The target, a PqqD family protein, has the sequence: MHMPAEDAREDYDIEEQGDHEYVVRLVDQGETVETWFRLSPAALDRLGVSEDDEEDLVARTVDFLKKHQDVADFPDIVEIEDLLASYDDYEDAVSS

The starting binder, a nanobody, has the sequence: DVQLVESGGGLVQPGGSLRLSCAASGFTFSSYLMGWFRQAPGKEREFIGAIFPVSGRAYYAISERGRFTISRDNSKNTLYLQMNSLRPEDTAVYYCAAARDILAASRKPEGYDYWGQGTLVTVSS

In silico complex, binder last:
């Protein structure tokens, strides 16, 4: 099945680390900020996200973080279970 | 209504250790980001670290990594700071803080909703 080209996410520097872990590198005022994302299996099951779609989930989660905090002040690591528990709108925000 | 009460401060010799506690009441502790800050005389309030409510992961200011450990016990509504290898430069009033918006707070004191009164730690021979 061929999908249209509009299936786009933000073009972040996302690097898979294995075990559903990702590092995202963002630039803020000339400095690189790294944030690690952990996608627990339980969170992936709840969100209905397959392995092929994990990188898009991370990108959308970065978009969510940017609504709440400046990049320079991001946590070093985010487990998406904390976001699911703390924000009623997170699940809707990251859904396609 | 909301209270955060730090304890465990005191006088300690260089190289010593202290464990600070922060007893919380009046809010759903298990839903809040908890943070530790300190303020030395004549200086700005300095971020030490914070700990997420569900995952229990902590993150720290780079300068404090390896000497300080943050933990929490959601069943006791208590936040802890274990400080090892203390130096005179660690002399400060130590504050715990709580934030409902776990992303907005992070490393910034302005994002925290509730603050304790502080406990004094003095590191001197």
């Amino acid at each position: 099945m061929h999908m249209p080209a509009e299936d786009a996410r933000e073009d972040y520097d996302i690097e898979e680390q294995g075990d559903h872990e990702y590092v995202v590198r963002l630039v803020d005022q000339g400095e690189t900020v790294e944030t690690w994302f952990r996608l627990s299996p339980a969170a992936l099951d709840r969100l209905g996200v397959s392995e092929d779609d994990e990188e898009d989930l991370v990108a959308r989660t970065v978009d969510f973080l940017k609504k709440h905090q400046d990049v320079a002040d991001f946590p070093d690591i985010v487990e998406i279970e904390d976001l699911l528990a703390s924000y009623d709108d997170y699940e809707d925000a990251v859904s396609s | 209504d909301v209270q955060l009460v730090e304890s465990g401060g005191g006088l300690v010799q260089p190289g010593g250790s202290l464990r600070l506690s922060c007893a919380a009441s009046g809010f759903t502790f298990s839903s809040y980001l908890m943070g530790w800050f300190r303020q030395a005389p004549g200086k700005e309030r300095e971020f030490i670290g914070a700990i997420f409510p569900v995952s229990g992961r902590a993150y720290y200011a780079i300068s404090e990594r390896g000497r300080f450990t943050i933990s929490r016990d959601n069943s006791k509504n208590t936040l802890y700071l274990q400080m090892n290898s203390l130096r005179p430069e660690d002399t400060a009033v130590y504050y715990c803080a709580a934030a409902r918006d776990i992303l907005a707070a992070s490393r910034k004191p302005e994002g925290y909703d509730y603050w304790g009164q502080g406990t004094l730690v003095t590191v001197s021979s």

The site spans target residues L65 to Y87, joined by R38 from a separate strand. It combines a hydrophobic patch (L65, L83, Y87) with an acidic stretch (D73, D76, E79, E81, D82), and the binder meets it with CDR2 and CDR3. Positions are numbered sequentially along each chain rather than by an antibody scheme. All structures and effects described here are computed predictions and may not reflect real binding. Each variant is compared with its parent, the best design up to that point.

With R to S at position 107, in CDR3, the predicted interaction with the target benefits. The arginine lies against target D73 and forms a salt bridge with D76, whereas the serine hydrogen-bonds to D76. The binder also shifts: its F52 moves from target P75 to I77 and E79, and its R57 gives up packing on those two residues while gaining a salt bridge with target E21. The shorter side chain may let the whole interface settle more favorably. This variant becomes the parent.

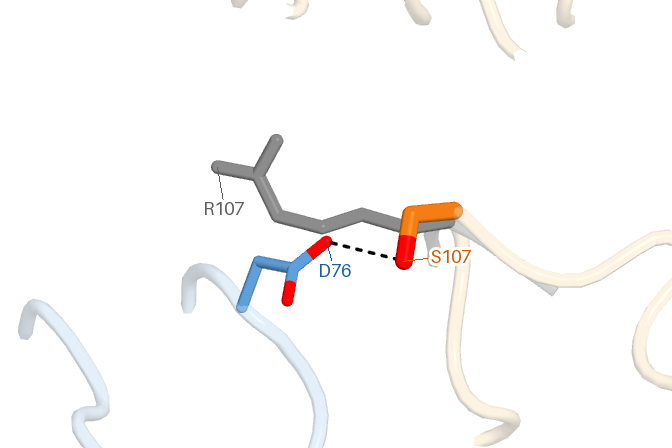
R to S at position 107 beside target D76, with the old binder laid onto the new pose; the old side chain is gray, the new one orange and target residues blue. Here and below, any dashes link polar atoms that lie close in one sampled model; only those that persist from model to model count as bonds in the text.

Against the parent, the variant with S to D at position 107 loses heavily on predicted affinity. The serine hydrogen-bonds to target D76, but with aspartate the binder cannot be placed reliably. Repulsion between the two carboxylates is a likely cause.

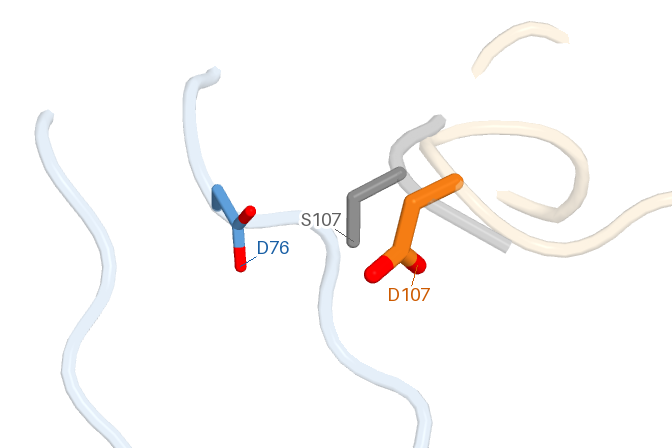
S to D at position 107, with target D76.

Should the binder carry F to S at position 52, V to S at 54 and R to T at 100, its affinity is expected to fall sharply. Both serines hydrogen-bond to target D82, but the packing of binder F52 on target I77 and E79 and of binder V54 on target A85 disappears, as do the bonds from binder S55 to D82. Position 100 has no stable contact in either form. The new polar bonds appear to be a poor substitute for the original CDR2 arrangement.

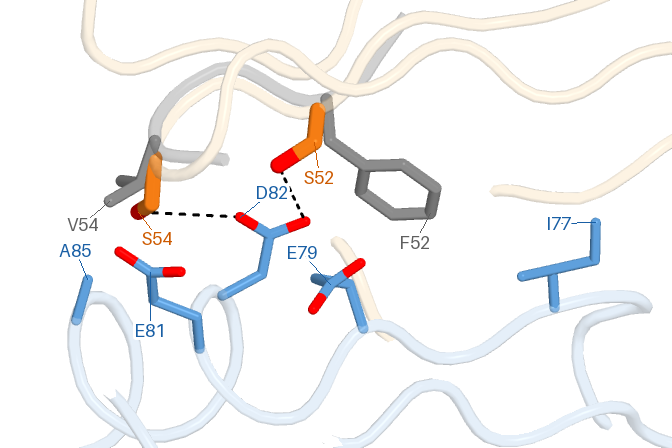
F to S at position 52 and V to S at 54, with target I77, E79, E81, D82 and A85.

For F to H at position 52, L to V at 103 and A to S at 105, the prediction is a steep decline from the parent. No dependable bound structure emerges. In the parent, L103 rests on target L65, L83 and Y87, and the shorter valine may fail to reach them, while histidine makes position 52 more polar. The individual effects cannot be separated.

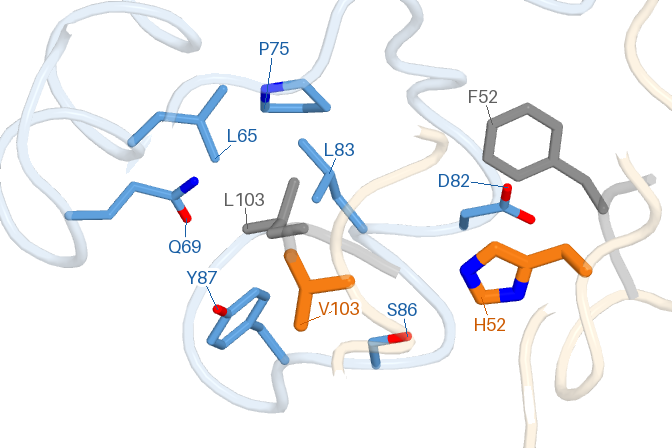
L to V at position 103 and F to H at 52, with target residues including L65, D82, L83 and Y87.

Combining V to K at position 54, S to N at 55 and L to V at 103 seems to hurt predicted binding badly. The parent's V54 and S55 both hydrogen-bond to target D82, whereas the variant's placement is uncertain. Lysine might seem suited to this acidic surface, but any benefit does not rescue the combination.

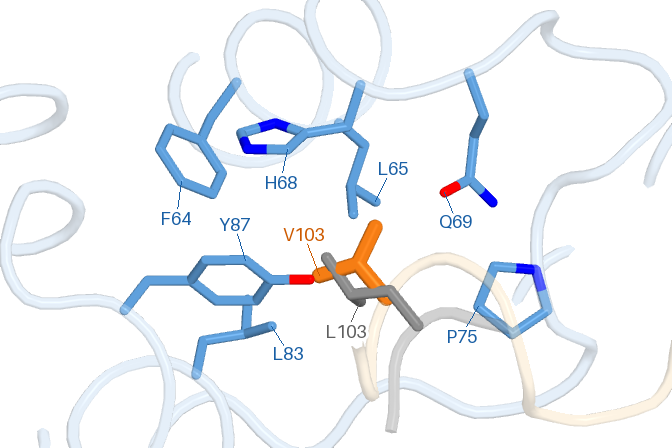
L to V at position 103, with target residues including L65, H68, L83 and Y87.

With Y to R at position 59, in CDR2, the modelled interaction suffers greatly. The tyrosine hydrogen-bonds to target D76 and lies against D76 and I77; the arginine variant has no well-defined binding mode. Loss of the ring, or a positive charge near target R38, could be responsible.

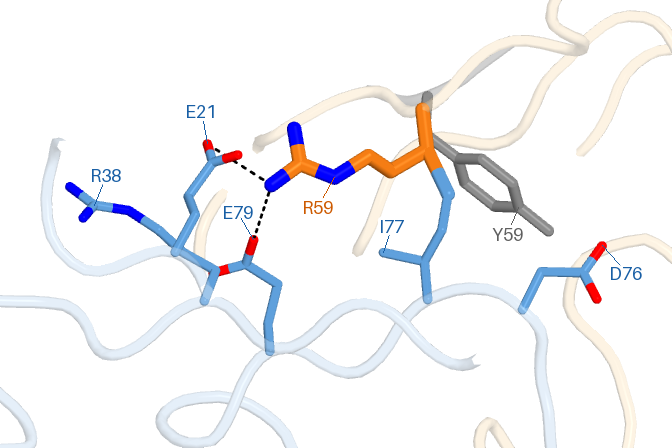
Y to R at position 59, with target E21, R38, D76, I77 and E79.

Compared with the parent, D to I at position 101 loses by a wide margin on computed affinity. The aspartate's hydrogen bond to target Y87 gives way to packing on target D82 and L83. This CDR3 position appears to need a polar partner for the tyrosine more than added hydrophobic surface.

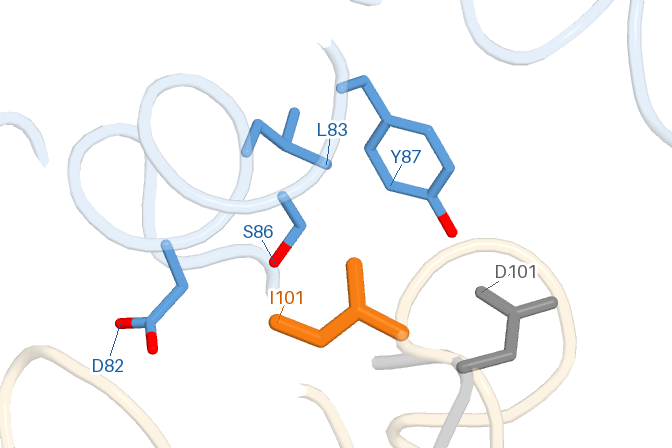
D to I at position 101, with target D82, L83, S86 and Y87.

If the binder carries L to A at position 33, A to G at 105 and S to G at 106, its predicted affinity drops steeply. The contacts offer little explanation: of the three parent residues, only S106 even grazes the target, at D76, and the variant cannot be positioned with confidence. Two glycines may loosen CDR3, or L33 in CDR1 may support the binding loops from within.

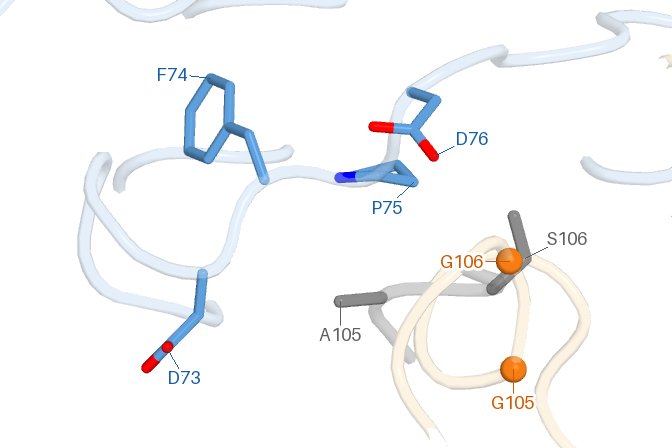
A to G at position 105 and S to G at 106, laid onto the parent's pose beside target D73 to D76.

The affinity predicted for S to Y at position 55 marks a large decline from the parent. The serine sits against target E79 and bonds to D82 through both backbone and side chain. The tyrosine variant yields no reliable complex, plausibly because its ring cannot fit where the small hydroxyl does.

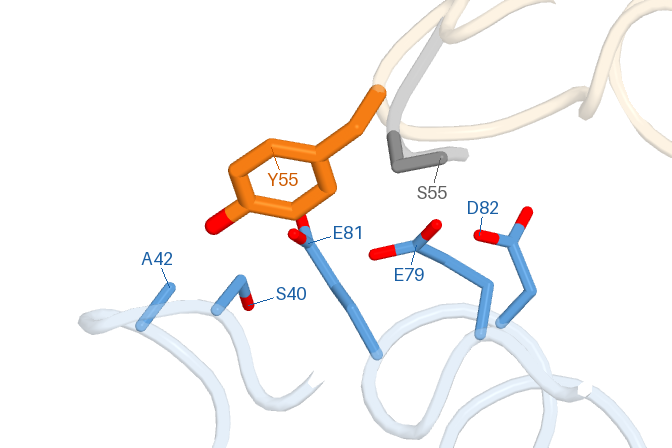
S to Y at position 55, laid onto the parent's pose near target S40, A42, E79, E81 and D82.

Together, R to L at position 57, A to K at 104 and E to S at 110 seem to hurt modelled binding. Leucine packs against target R38 and I77 and removes the like-charge pairing with R38, but it forfeits salt bridges with target E21 and E79. The lysine only brushes target Q69, and position 110 makes no lasting contact. Binder F52 also loses target E79, and binder I102 loses target L83, so the losses probably outweigh the relief.

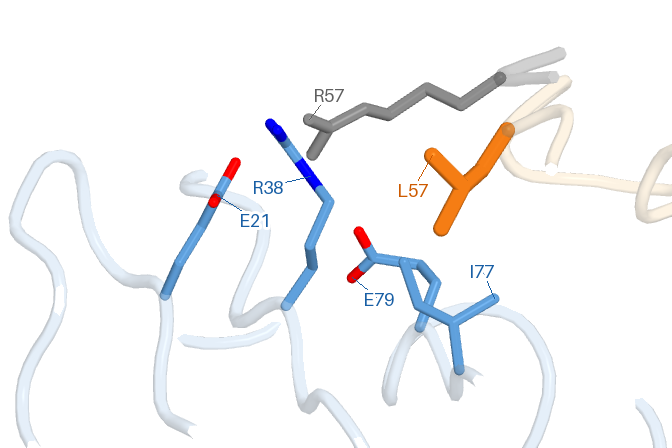
R to L at position 57, with target E21, R38, I77 and E79.

With S to L at position 106, the predicted interaction suffers severely. Where serine skims target D76, leucine packs against P75 and the binder shifts. New contacts form, including a hydrogen bond from binder R100 to the backbone of target S86, but binder F52 leaves target I77 and E79, and binder R57 loses target E21. These are the contacts gained with serine at 107, which suggests that bulk here undoes that fit.

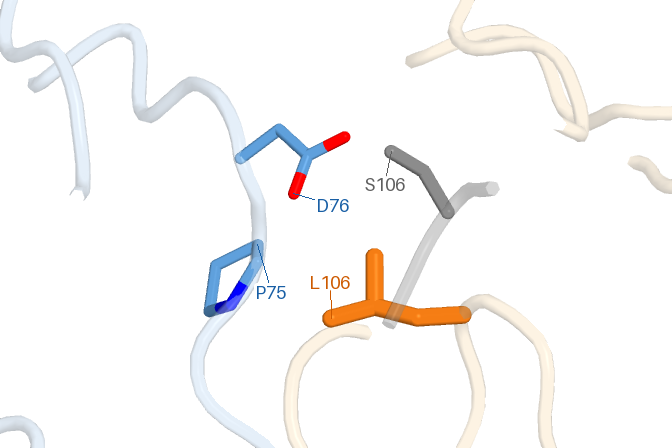
S to L at position 106, with target P75 and D76.

Against the parent, the variant with R to S at position 57, A to P at 105 and E to S at 110 wins on predicted affinity. S57 gives up the arginine's salt bridges but hydrogen-bonds to both target R38 and E79, without placing a like charge beside R38. P105 lightly touches target D73 to D76 and may stiffen CDR3, while binder L103 gains target V78. Position 110 still has no steady contact. No single change can be credited, and all three pass into the new parent.

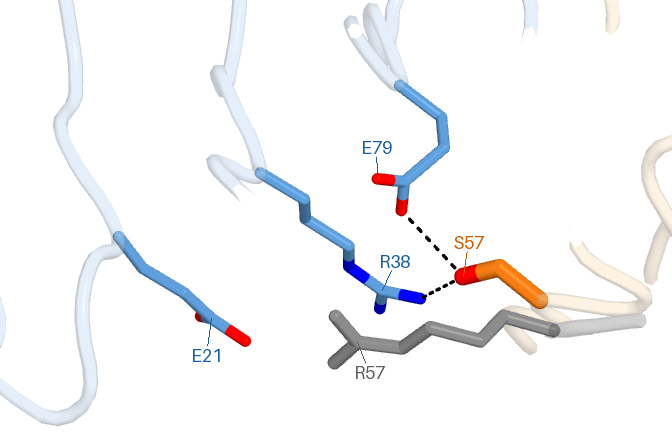
R to S at position 57, with target E21, R38 and E79.

Should this parent take on F to S at position 52, P to G at 105 and S to Y at 107, its affinity is expected to fall a long way. The bound arrangement becomes uncertain. The changes remove the ring that covers target I77 and E79, free the loop backbone and replace the serine bonded to target D76, any of which could contribute.

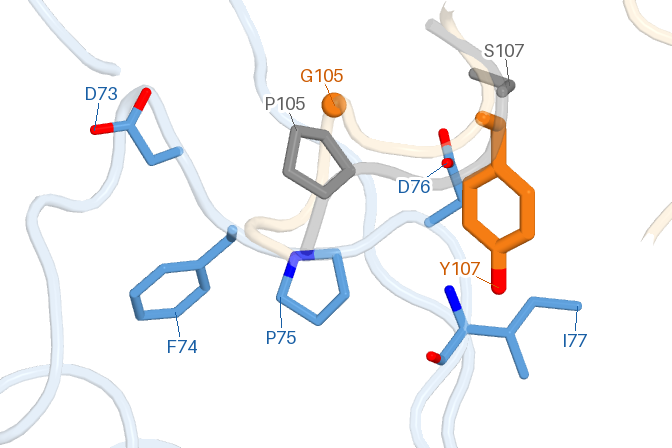
S to Y at position 107 and P to G at 105, laid onto the parent's pose beside target D73 to I77.

For S to Y at position 57, I to Y at 102 and L to R at 103, the computed affinity lies far below the parent's. Y57 packs against target R38 and I77 in place of the serine's hydrogen bonds, and Y102 makes only glancing contacts where isoleucine lies on target D82, L83, S86 and Y87. R103 bonds to target Q69 and Y87 but abandons the rest of the hydrophobic patch, which probably suits a charged group poorly. Bonds from binder A58 to target R38 and binder D101 to target Y87 also vanish.

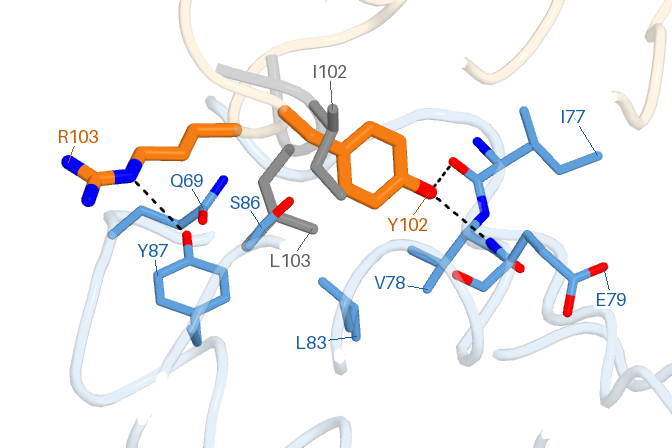
L to R at position 103 and I to Y at 102, with target residues including Q69, L83, S86 and Y87.

The combination of S to G at position 55, Y to N at 59 and D to I at 101 appears very harmful to predicted binding. In the parent these side chains engage target D82, I77 and Y87 respectively, and the variant has no trustworthy placement. Isoleucine at 101 is costly alone in the previous parent and may account for part of the loss.

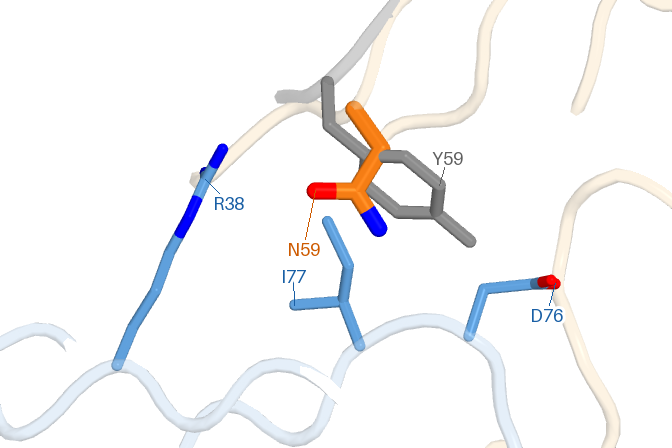
Y to N at position 59, laid onto the parent's pose near target R38, D76 and I77.

With F to R at position 52, D to N at 101 and P to A at 105, the modelled interaction suffers heavily. No clear binding mode remains to inspect. Arginine may be a poor replacement for the ring on target I77, E79 and D82 despite the nearby acids, although the other two changes could share the blame.

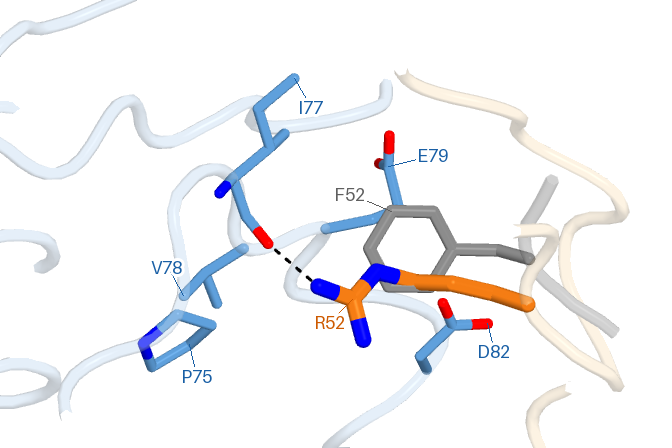
F to R at position 52, with target P75, I77, V78, E79 and D82.

Against the parent, D to T at position 101 ties on predicted affinity. Threonine keeps the hydrogen bond to target Y87, while contact with target V78 passes from binder L103 to F52. Set beside the isoleucine result, this suggests that the bond matters more than the negative charge. The parent is retained.

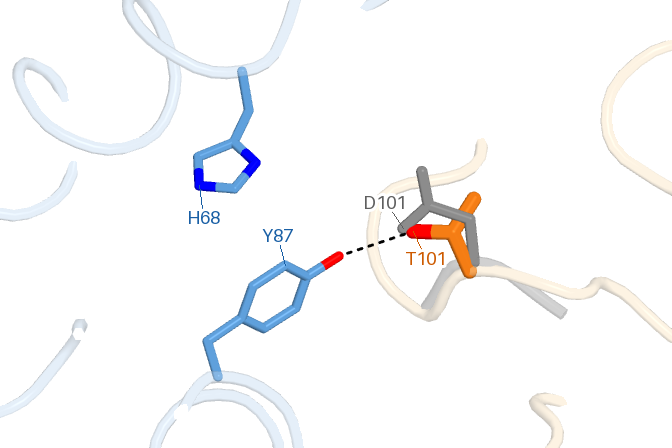
D to T at position 101, with target H68 and Y87.

If the binder carries S to G at position 55 alone, its affinity is predicted to fall sharply. Glycine keeps the backbone bond to target D82 but loses the side-chain bond and the packing on target E79 and E81. Binder P53 gains contact with D82, while binder S57 stops packing on E79. Since tyrosine also fares poorly, the position seems to favor a small hydroxyl side chain.

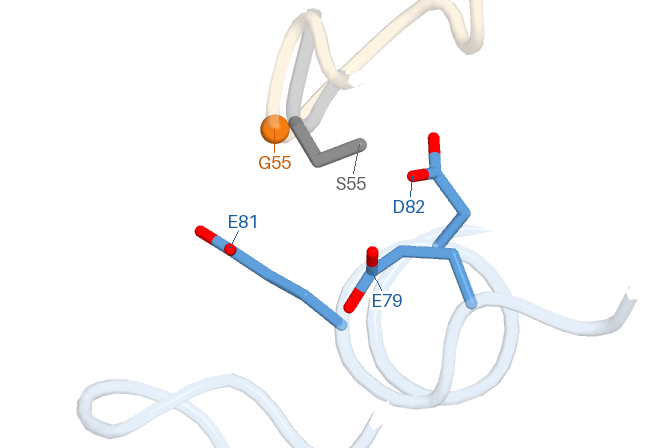
S to G at position 55, with target E79, E81 and D82.

The best design overall carries R to S at position 57, A to P at 105, R to S at 107 and E to S at 110. It is predicted to bind far better than the starting nanobody, through a confidently modelled interface.

Its sequence is: DVQLVESGGGLVQPGGSLRLSCAASGFTFSSYLMGWFRQAPGKEREFIGAIFPVSGSAYYAISERGRFTISRDNSKNTLYLQMNSLRPEDTAVYYCAAARDILAPSSKPSGYDYWGQGTLVTVSS

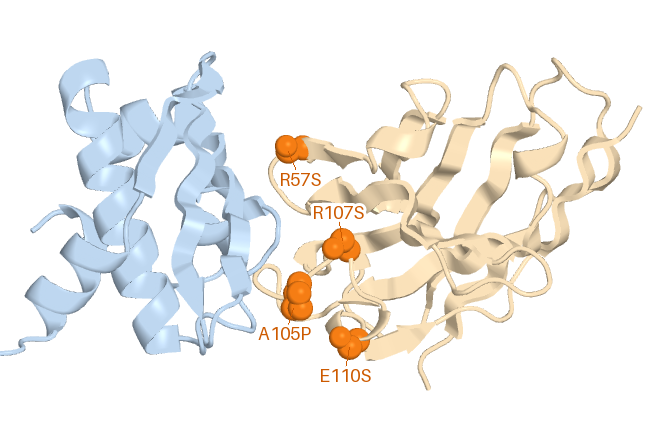
The final complex, with the target in pale blue, the binder in pale orange and the side chains that differ from the start as orange spheres.

The predictions favor a binder that meets the charged part of this target with small, neutral hydrogen-bonding residues: serine at 55 for target D82, at 57 for target R38 and E79, and at 107 for target D76. Alongside them, they favor aromatic rings at 52 and 59 against target I77, and aliphatic side chains at 54, 102 and 103, with leucine at 103 reaching into the patch around target L65, L83 and Y87. Position 101 does best with a hydrogen-bond partner for target Y87, either aspartate or threonine, and proline is accommodated at 105. The single changes argue against bulk at 55 or 106, glycine at 55, an acid at 107, isoleucine at 101 and arginine at 59. With less certainty, the combined changes argue against replacing F52 or L103 and against adding glycines at 105 and 106. Although the site is acidic, no variant that introduces a lysine or arginine is predicted to bind better, so close fit and well-placed hydrogen bonds appear to count for more than opposite charge.